Q: The target is a SLAP domain-containing protein from Virgibacillus: MKQKLQFEPAWDKTISKRDRREIEQTFDSLISLPKSGIHFSLLRQAKNYQNSLLLTVLIHNRNSEPFVFDNPVLQYRMDDLIFARHAFVFSYTIPKKTSLPWTFIFPAGTYTEQATRLQGKLEIAARLA

The starting minibinder is: MKFTKEEIKILKSPAFWKWLEKVGPKNRKLPLLLNLLYSAASKETKEKVMKEFIKEYKKDIKK

Predicted starting complex, target first:
């Protein structure tokens, strides 16, 4: 079964051709990703006027089953350095073999300044019981 | 110019921006559009999102 790129309807109806093309190009490079699991491809890193870190990604569900996000803890890391870690209010089911664009917002105080200058990797963090 | 005079007036108003901050979670469409606004690299996408926000705002204040 082939991975597919999906836009939420509001995104699909509103996004410009230029921004859509950028996302499609990043999606086409997914061949380098593992064939299973949840992965994130970074599209853009930015900081807004409220000093929040904005990570725009493609969320890849490479599994043959739907994946349910239920308020995940995400971390943005480079090697052993954790640039950012935050528990998100995000409830979403990603269909099997589906990629979806999304922006995760790390509030001020949840990320280090290195996150604004260096490129890390977004991943689901293990929750401590 | 991509915005009408009425749209520019709304974009300059504090009431519109307060509304956007408070109503996003209650409308099925607005959280998705807000996320797209944060995601956009191009001026074109941002302008399209703002026009959708203005449209929803106008519907809301007429109630």
């Amino acid at each position: 079964m082939k991975q597919k790129l999906q836009f939420e309807p509001a995104w699909d109806k509103t996004i410009s051709k230029r921004d859509r093309r950028e996302i499609e190009q990043t999606f086409d490079s997914l061949i380098s990703l593992p064939k299973s699991g949840i992965h994130f491809s970074l599209l853009r890193q930015a900081k807004n006027y409220q000093n929040s870190l904005l990570l725009t990604v493609l969320i890849h569900n490479r599994n043959s089953e739907p994946f349910v996000f239920d308020n995940p803890v995400l971390q943005y890391r480079m090697d052993d350095l954790i640039f950012a870690r935050h528990a998100f209010v995000f409830s979403y089911t990603i269909p099997k073999k589906t990629s979806l664009p999304w922006t995760f917002i790390f509030p001020a105080g949840t990320y280090t300044e290195q996150a604004t200058r260096l490129q890390g990797k977004l991943e689901i963090a293990a929750r401590l019981a | 110019m991509k915005f009408t005079k009425e749209e520019i007036k709304i974009l300059k108003s504090p009431a519109f921006w307060k509304w956007l901050e408070k109503v996003g979670p209650k409308n099925r469409k607005l959280p998705l559009l807000l996320n797209l606004l944060y995601s956009a690299a191009s001026k074109e996408t941002k302008e399209k999102v703002m026009k959708e926000f203005i449209k929803e705002y106008k519907k809301d204040i007429k109630k």

A: All structures and outcomes here are computed rather than measured, and may not reflect real binding.

Q: Binder Thr45, in helix 4, touches target Ile15 and hydrogen-bonds to Ser16 and Asp19. How does p.Thr45Pro affect the bound state?

A: It is predicted to be greatly destabilised, with no reliable pose. Proline lacks the hydroxyl for those bonds and probably distorts the helix.

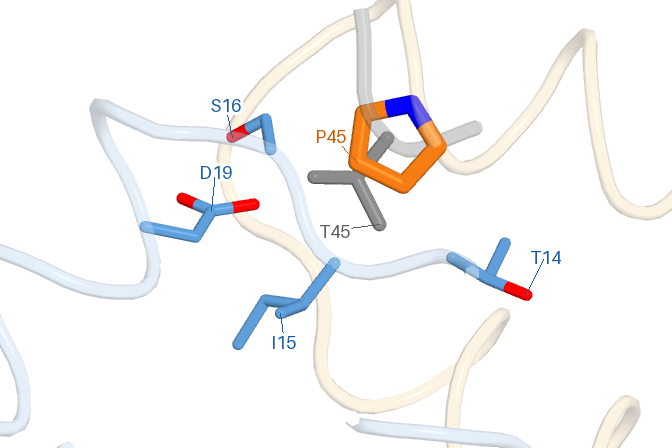
The p.Thr45Pro site near target Thr14, Ile15, Ser16 and Asp19, with the old side chain gray, the new one orange and the target blue. Only one of the repeated predictions is pictured each time, with dashes for its possible hydrogen bonds; the text follows the consensus of the predictions, so the two can differ.

Q: Binder Val49, in helix 4, grazes target Thr14. Would p.Val49Arg mature affinity?

A: No, predicted affinity erodes sharply, and the binder's placement becomes uncertain. A long, charged side chain may not fit here.

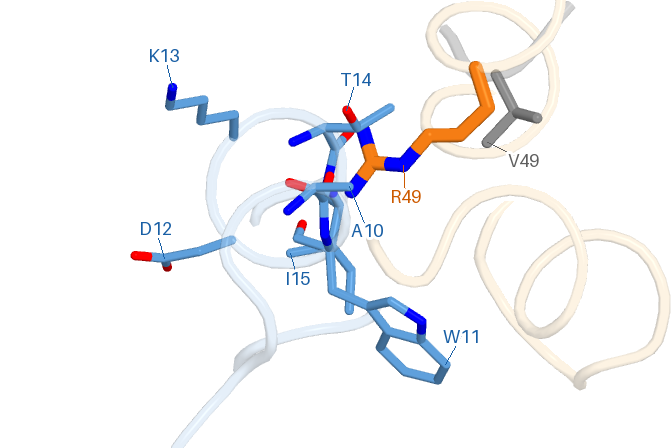
The p.Val49Arg variant overlaid on the earlier pose, beside target Ala10 to Ile15.

Q: Binder Tyr38, in helix 3, rests against target Thr103 and Ile105. Is p.Tyr38Asn favourable for binding?

A: Favourable, as modelled, and it becomes the reference. Asn38 touches target Leu54 instead. The smaller side chain may let the helix settle against the target's strands.

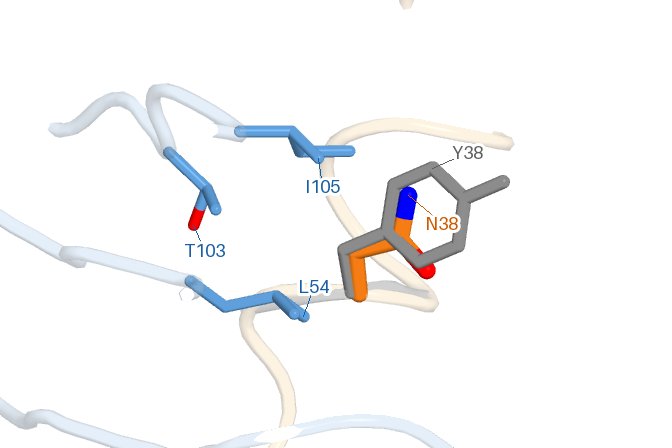
The p.Tyr38Asn site with target Leu54, Thr103 and Ile105.

Q: Binder Asn38 meets target Leu54, and binder Lys48, in helix 4, meets target Thr14. Where does p.Asn38Thr with p.Lys48Ile land relative to the reference?

A: Far below it in the prediction, without a dependable pose. Both newcomers branch near the backbone, which may suit these helical sites poorly, but either could be responsible.

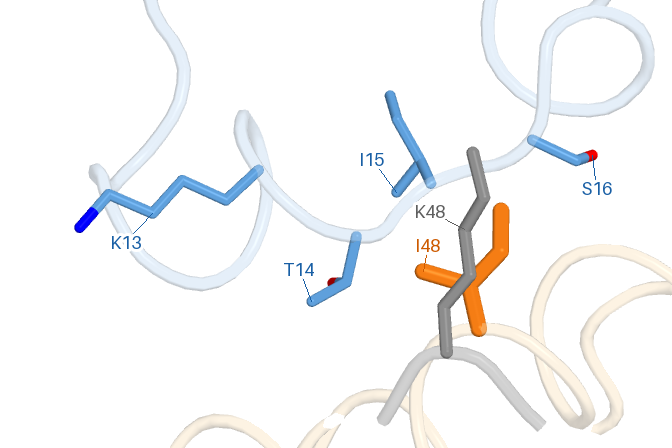
The p.Lys48Ile site with target Lys13 to Ser16.

Q: Binder Arg28, in helix 3, has no lasting target contact, while Lys48 touches target Thr14. What do p.Arg28Lys and p.Lys48Arg do to the bound state?

A: They are expected to stabilise it, and both are kept. Lys28 stays free, while Arg48 touches target Thr14 and Ser16 and hydrogen-bonds to the backbone of Lys13 and Thr14. Arginine's guanidinium suits exposed carbonyls, a plausible explanation, though the replacement is not isolated.

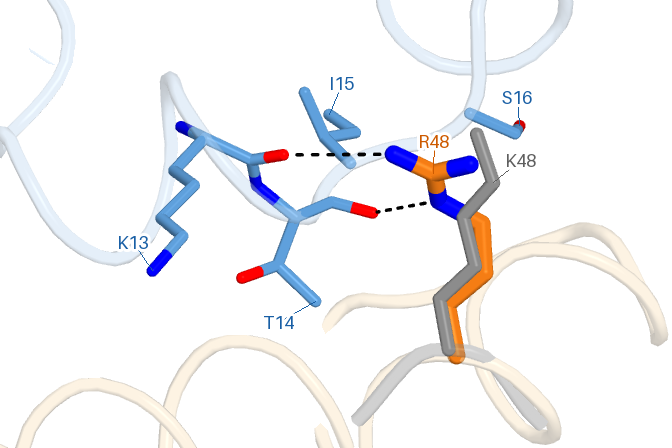
The p.Lys48Arg site with target Lys13 to Ser16.

Q: Binder Leu32 touches target Glu8, Ala10 and Trp102, with a backbone bond to Trp11. Binder Ser39, also in helix 3, touches Trp11 and bonds to Arg44 and Thr103. The backbone of binder loop residue Ala41 bonds to Asp19. Are p.Leu32Ser, p.Ser39Ala and p.Ala41Arg together affinity-maturing?

A: Yes, predicted affinity matures, and all three enter the reference. Ser32 hydrogen-bonds to target Glu8, and Ala39 retains Trp11. Arg41 keeps the backbone bond and forms a salt bridge with target Glu22, though it lies near the like-charged Arg44. Pairing with the target's acidic residues may drive the gain, but the credit cannot be divided.

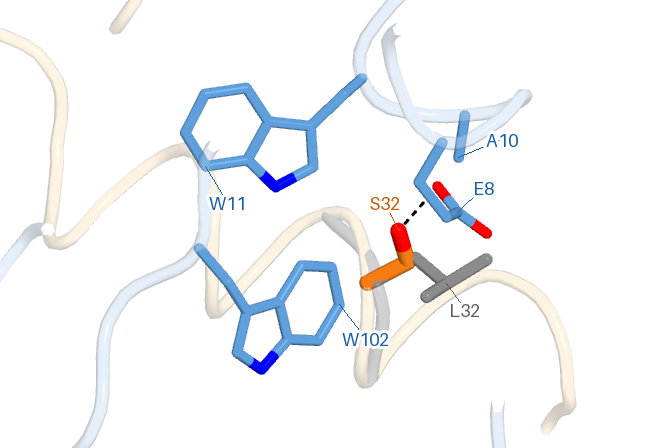
The p.Leu32Ser site with target Glu8, Ala10, Trp11 and Trp102.

Q: Binder Leu33, in helix 3, touches target Ala10 and Thr14. In binder helix 4, Arg48 holds the target backbone and Glu52 brushes Thr14. Is combining p.Leu33Arg, p.Arg48Met and p.Glu52Tyr favourable?

A: Strongly unfavourable in the model, which finds no convincing arrangement. Methionine cannot supply arginine's hydrogen bonds, and Arg33 may put charge into a nonpolar contact. The individual effects are unknown.

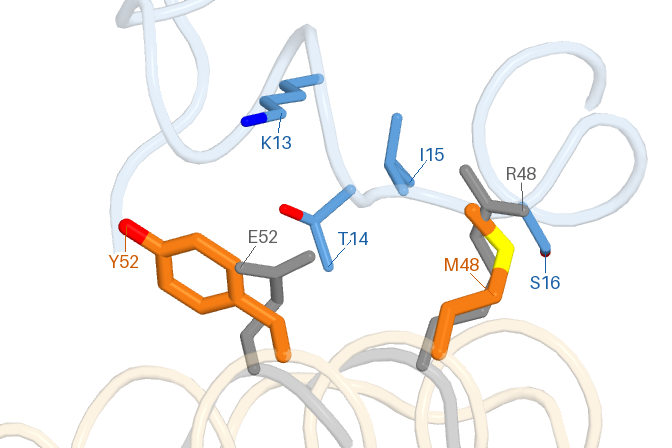
The p.Arg48Met and p.Glu52Tyr sites overlaid on the earlier pose, with target Lys13 to Ser16.

Q: Binder Glu47, in helix 4, makes no persistent target contact. Where does p.Glu47Asn land?

A: On par with the reference in predicted binding, so it is not adopted. Asn47 also stays clear of the target, which probably explains the indifference.

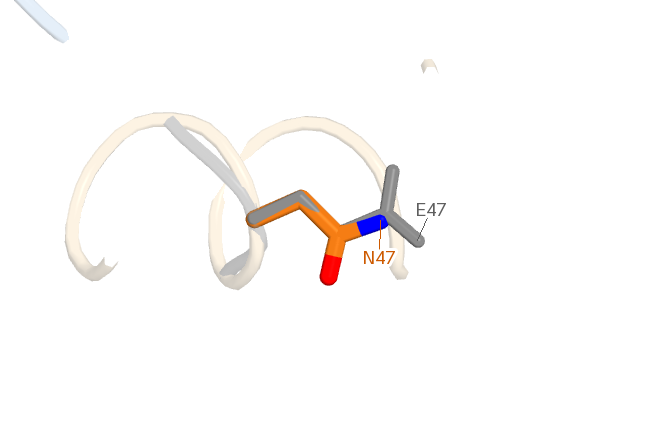
The p.Glu47Asn site, with no target residue close enough to draw.

Q: Binder Pro31, in helix 3, also lacks a regular target partner. How does p.Pro31Ile affect the bound state?

A: The computed bound state is stabilised, giving a new reference. Ile31 makes no consistent contact either, but binder Ala39 now reaches target Thr56. The benefit may be indirect, through a more regular helix.

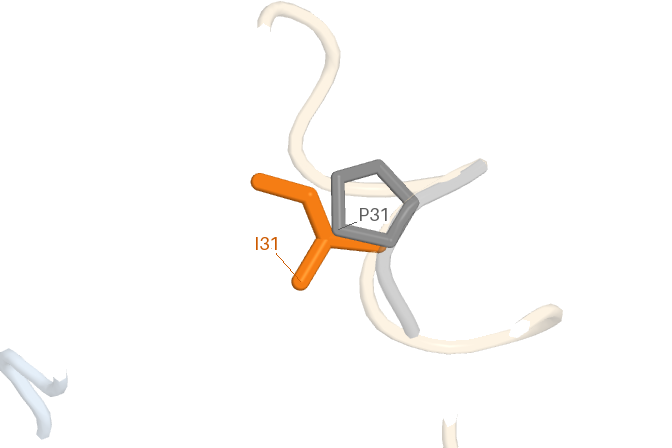
The p.Pro31Ile site, with no target residue close enough to draw.

Q: Binder Thr45 touches target Ile15 and bonds to Ser16 and Asp19. Binder Glu52 now touches Thr14 and forms a salt bridge with Lys13. Would p.Thr45Ser with p.Glu52Lys mature affinity?

A: No, modelled affinity falls steeply. Ser45 keeps the hydrogen bonds but loses Ile15, and Lys52 keeps Thr14 but loses the salt bridge. Binder Asn35 also releases target Trp102 and its bond to the Thr103 backbone. The missing methyl, the reversed charge or both could be responsible.

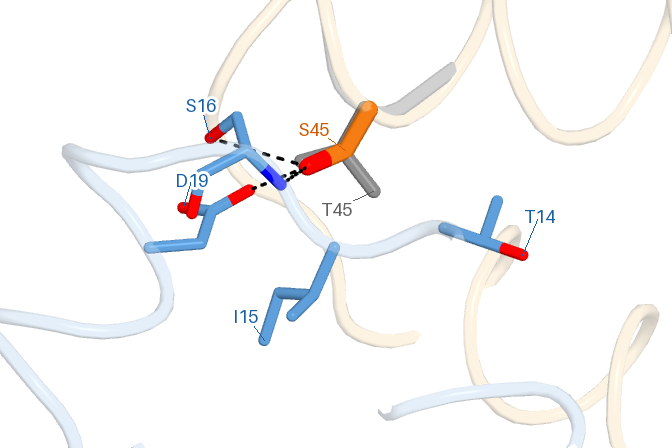
The p.Thr45Ser site with target Thr14, Ile15, Ser16 and Asp19.

Q: Binder Asn35, in helix 3, lies against target Trp102 and Thr103 and bonds to the latter's backbone. Is p.Asn35Ser favourable?

A: It looks neutral in the prediction, and the reference stands. Ser35 touches target Trp11 and Trp102 and still bonds to Thr103, so a small polar side chain seems sufficient.

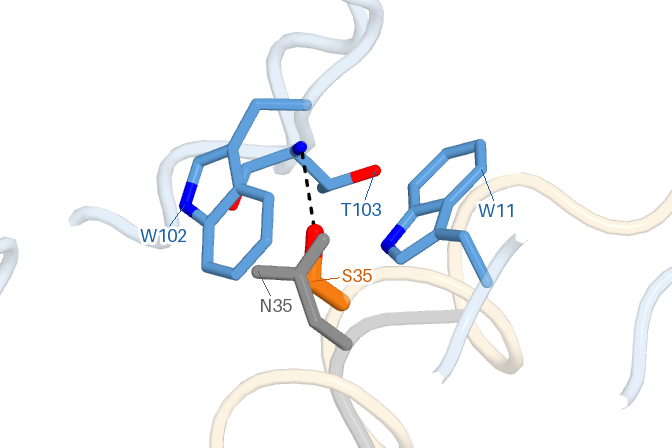
The p.Asn35Ser site with target Trp11, Trp102 and Thr103.

Q: Binder Leu33 touches target Ala10 and Thr14, and Asn35 engages target Trp102 and Thr103. Where does p.Leu33Phe with p.Asn35Gly land?

A: Below the reference, as computed. Phe33 keeps leucine's partners, but Gly35 retains only a bond from its own backbone to Thr103. Losing that side chain may loosen the helix, though the bulkier phenylalanine could contribute.

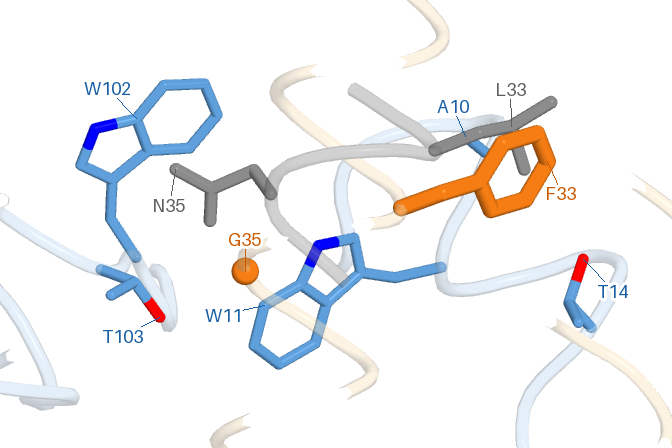
The p.Leu33Phe and p.Asn35Gly sites with target Ala10, Trp11, Thr14, Trp102 and Thr103.

Q: Binder Arg41 bonds to target Asp19, pairs with Glu22 and lies against Arg44. What does p.Arg41Lys do to the bound state?

A: It is predicted to be essentially unaltered, so arginine stays. Lys41 keeps the backbone bond and salt bridge, suggesting that either positive side chain serves.

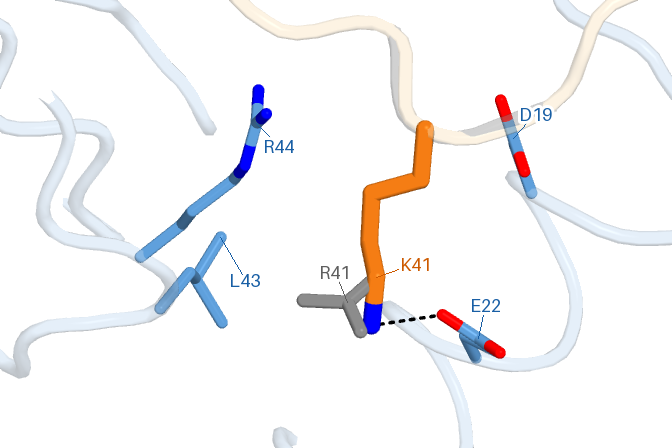
The p.Arg41Lys site with target Asp19, Glu22, Leu43 and Arg44.

Q: In binder helix 4, Glu44 touches target Ser16, and Val49 touches target Thr14. Are p.Glu44Asp and p.Val49Pro together affinity-maturing?

A: No, expected affinity erodes badly. Asp44 scarcely reaches Ser16. Pro49 still touches Thr14, but binder Arg48 exchanges its bonds to the Lys13 and Thr14 backbone for bonding to Ile15. Proline may distort the helix, although the shorter acid could also matter.

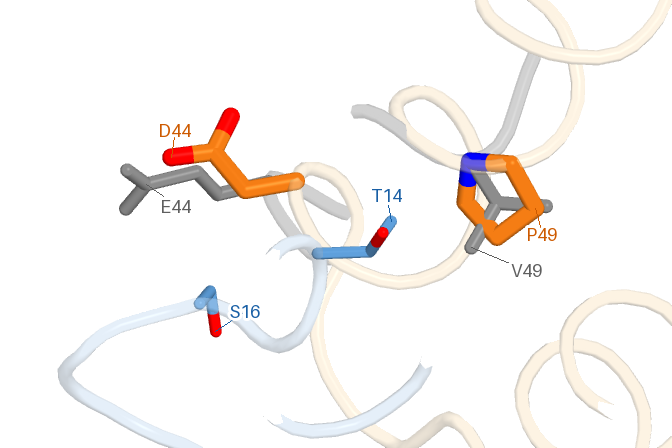
The p.Glu44Asp and p.Val49Pro sites with target Thr14 and Ser16.

Q: Binder Asn35 bonds to the target backbone at Thr103, and binder Arg48 does so at Lys13 and Thr14. Is p.Asn35Val with p.Arg48Met favourable?

A: Highly unfavourable, by prediction. Val35 touches target Trp11, Pro101 and Trp102, and Met48 touches Thr14, but the hydrogen bonds vanish at both sites. Nonpolar contact apparently cannot compensate, though neither replacement is isolated.

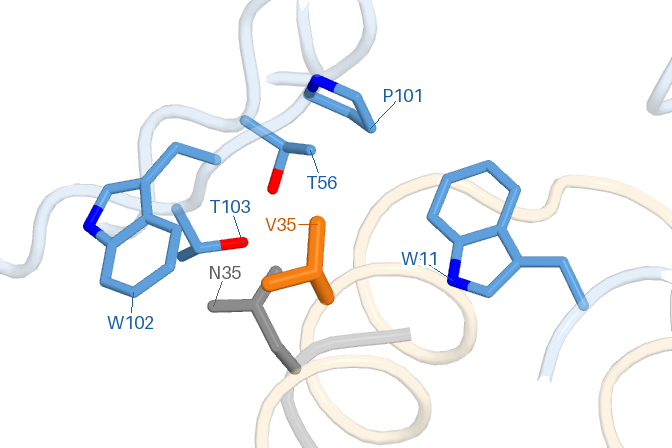
The p.Asn35Val site with target Trp11, Thr56, Pro101, Trp102 and Thr103.

Q: Binder Asn35 engages target Trp102 and Thr103, while Leu37, in the same helix, has no steady partner on the target. Where does p.Asn35Ser with p.Leu37Tyr land?

A: Above the reference in predicted binding, and both are kept. Ser35 again bonds to target Thr103 and touches Trp11 and Trp102, and binder Leu34 gains contact with target Ile105. Since p.Asn35Ser alone looks neutral, Tyr37 or the combination probably matters. Tyr37 stays off the target, so the contacts give no direct explanation.

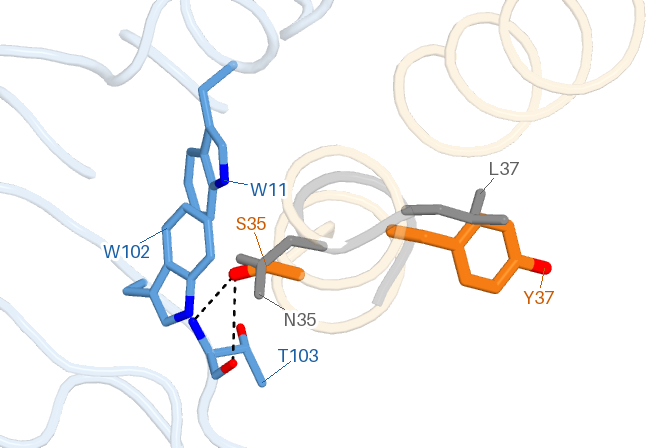
The p.Asn35Ser and p.Leu37Tyr sites with target Trp11, Trp102 and Thr103.

Q: Binder Lys28 now bonds to the target backbone at Ser91, Ser35 at Thr103, and Arg48 at Lys13 and Thr14. How do p.Lys28Pro, p.Ser35Leu and p.Arg48Lys affect the bound state?

A: The modelled bound state is severely destabilised, and the reference stands. Pro28 loses contact. Leu35 touches target Trp11, Pro101, Trp102 and Thr103, and Lys48 touches Thr14, but neither hydrogen-bonds. Binder Leu33 also leaves target Ala10 and Thr14. The lost backbone bonds probably contribute, in unknown shares.

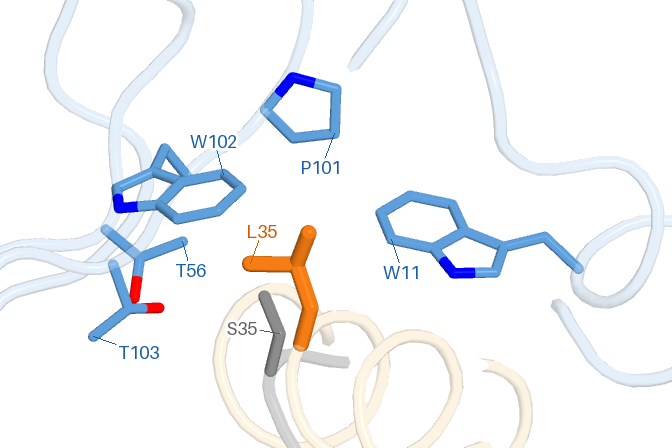
The p.Ser35Leu site with target Trp11, Thr56, Pro101, Trp102 and Thr103.

Q: Which design is best overall?

A: The variant that adds p.Asn35Ser and p.Leu37Tyr, which is predicted to bind far better than the start, with a confidently modelled interface. It also carries p.Arg28Lys, p.Pro31Ile, p.Leu32Ser, p.Tyr38Asn, p.Ser39Ala, p.Ala41Arg and p.Lys48Arg.

Its sequence is: MKFTKEEIKILKSPAFWKWLEKVGPKNKKLISLLSLYNAARSKETKERVMKEFIKEYKKDIKK

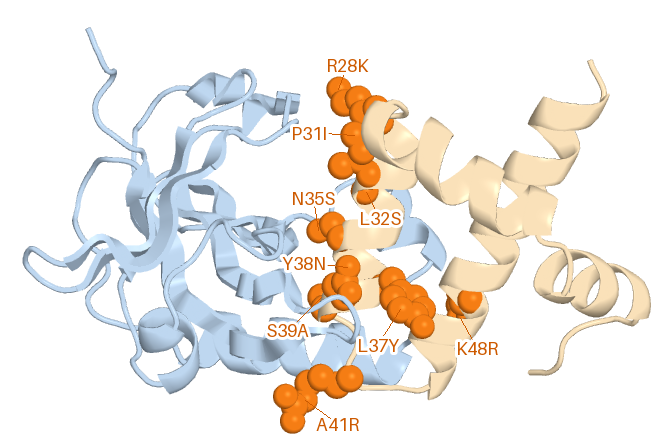
The final complex, with the target pale blue, the binder pale orange and side chains that differ from the start as orange spheres.

Q: What does this target want from a binder?

A: The predictions favour a nonpolar centre with polar anchors around it. In binder helix 3, Leu33, Leu36 and Ala39 cover target Ala10, Trp11, Thr14 and Ile15. Position 35 suits a small polar residue, serine or asparagine, bonding to the target backbone at Thr103. Asparagine is preferred to tyrosine at 38, and Ser32 pairs with target Glu8. Ile31 and Tyr37 appear to help indirectly, although Ile31 touches target Val89 in the final model.

Further along the binder, the models favour arginine or lysine at 41, facing target Glu22, with Ser42 and Thr45 bonding to target Ser16 and Asp19. At 48 they favour arginine, which reaches the target backbone at Lys13 and Thr14.

They argue against proline at binder position 45 and arginine at 49. With less certainty, because these replacements come in combinations, they also disfavour proline at 28 or 49, glycine at 35, nonpolar residues at 35 or 48, arginine at 33, and serine at 45 paired with lysine at 52.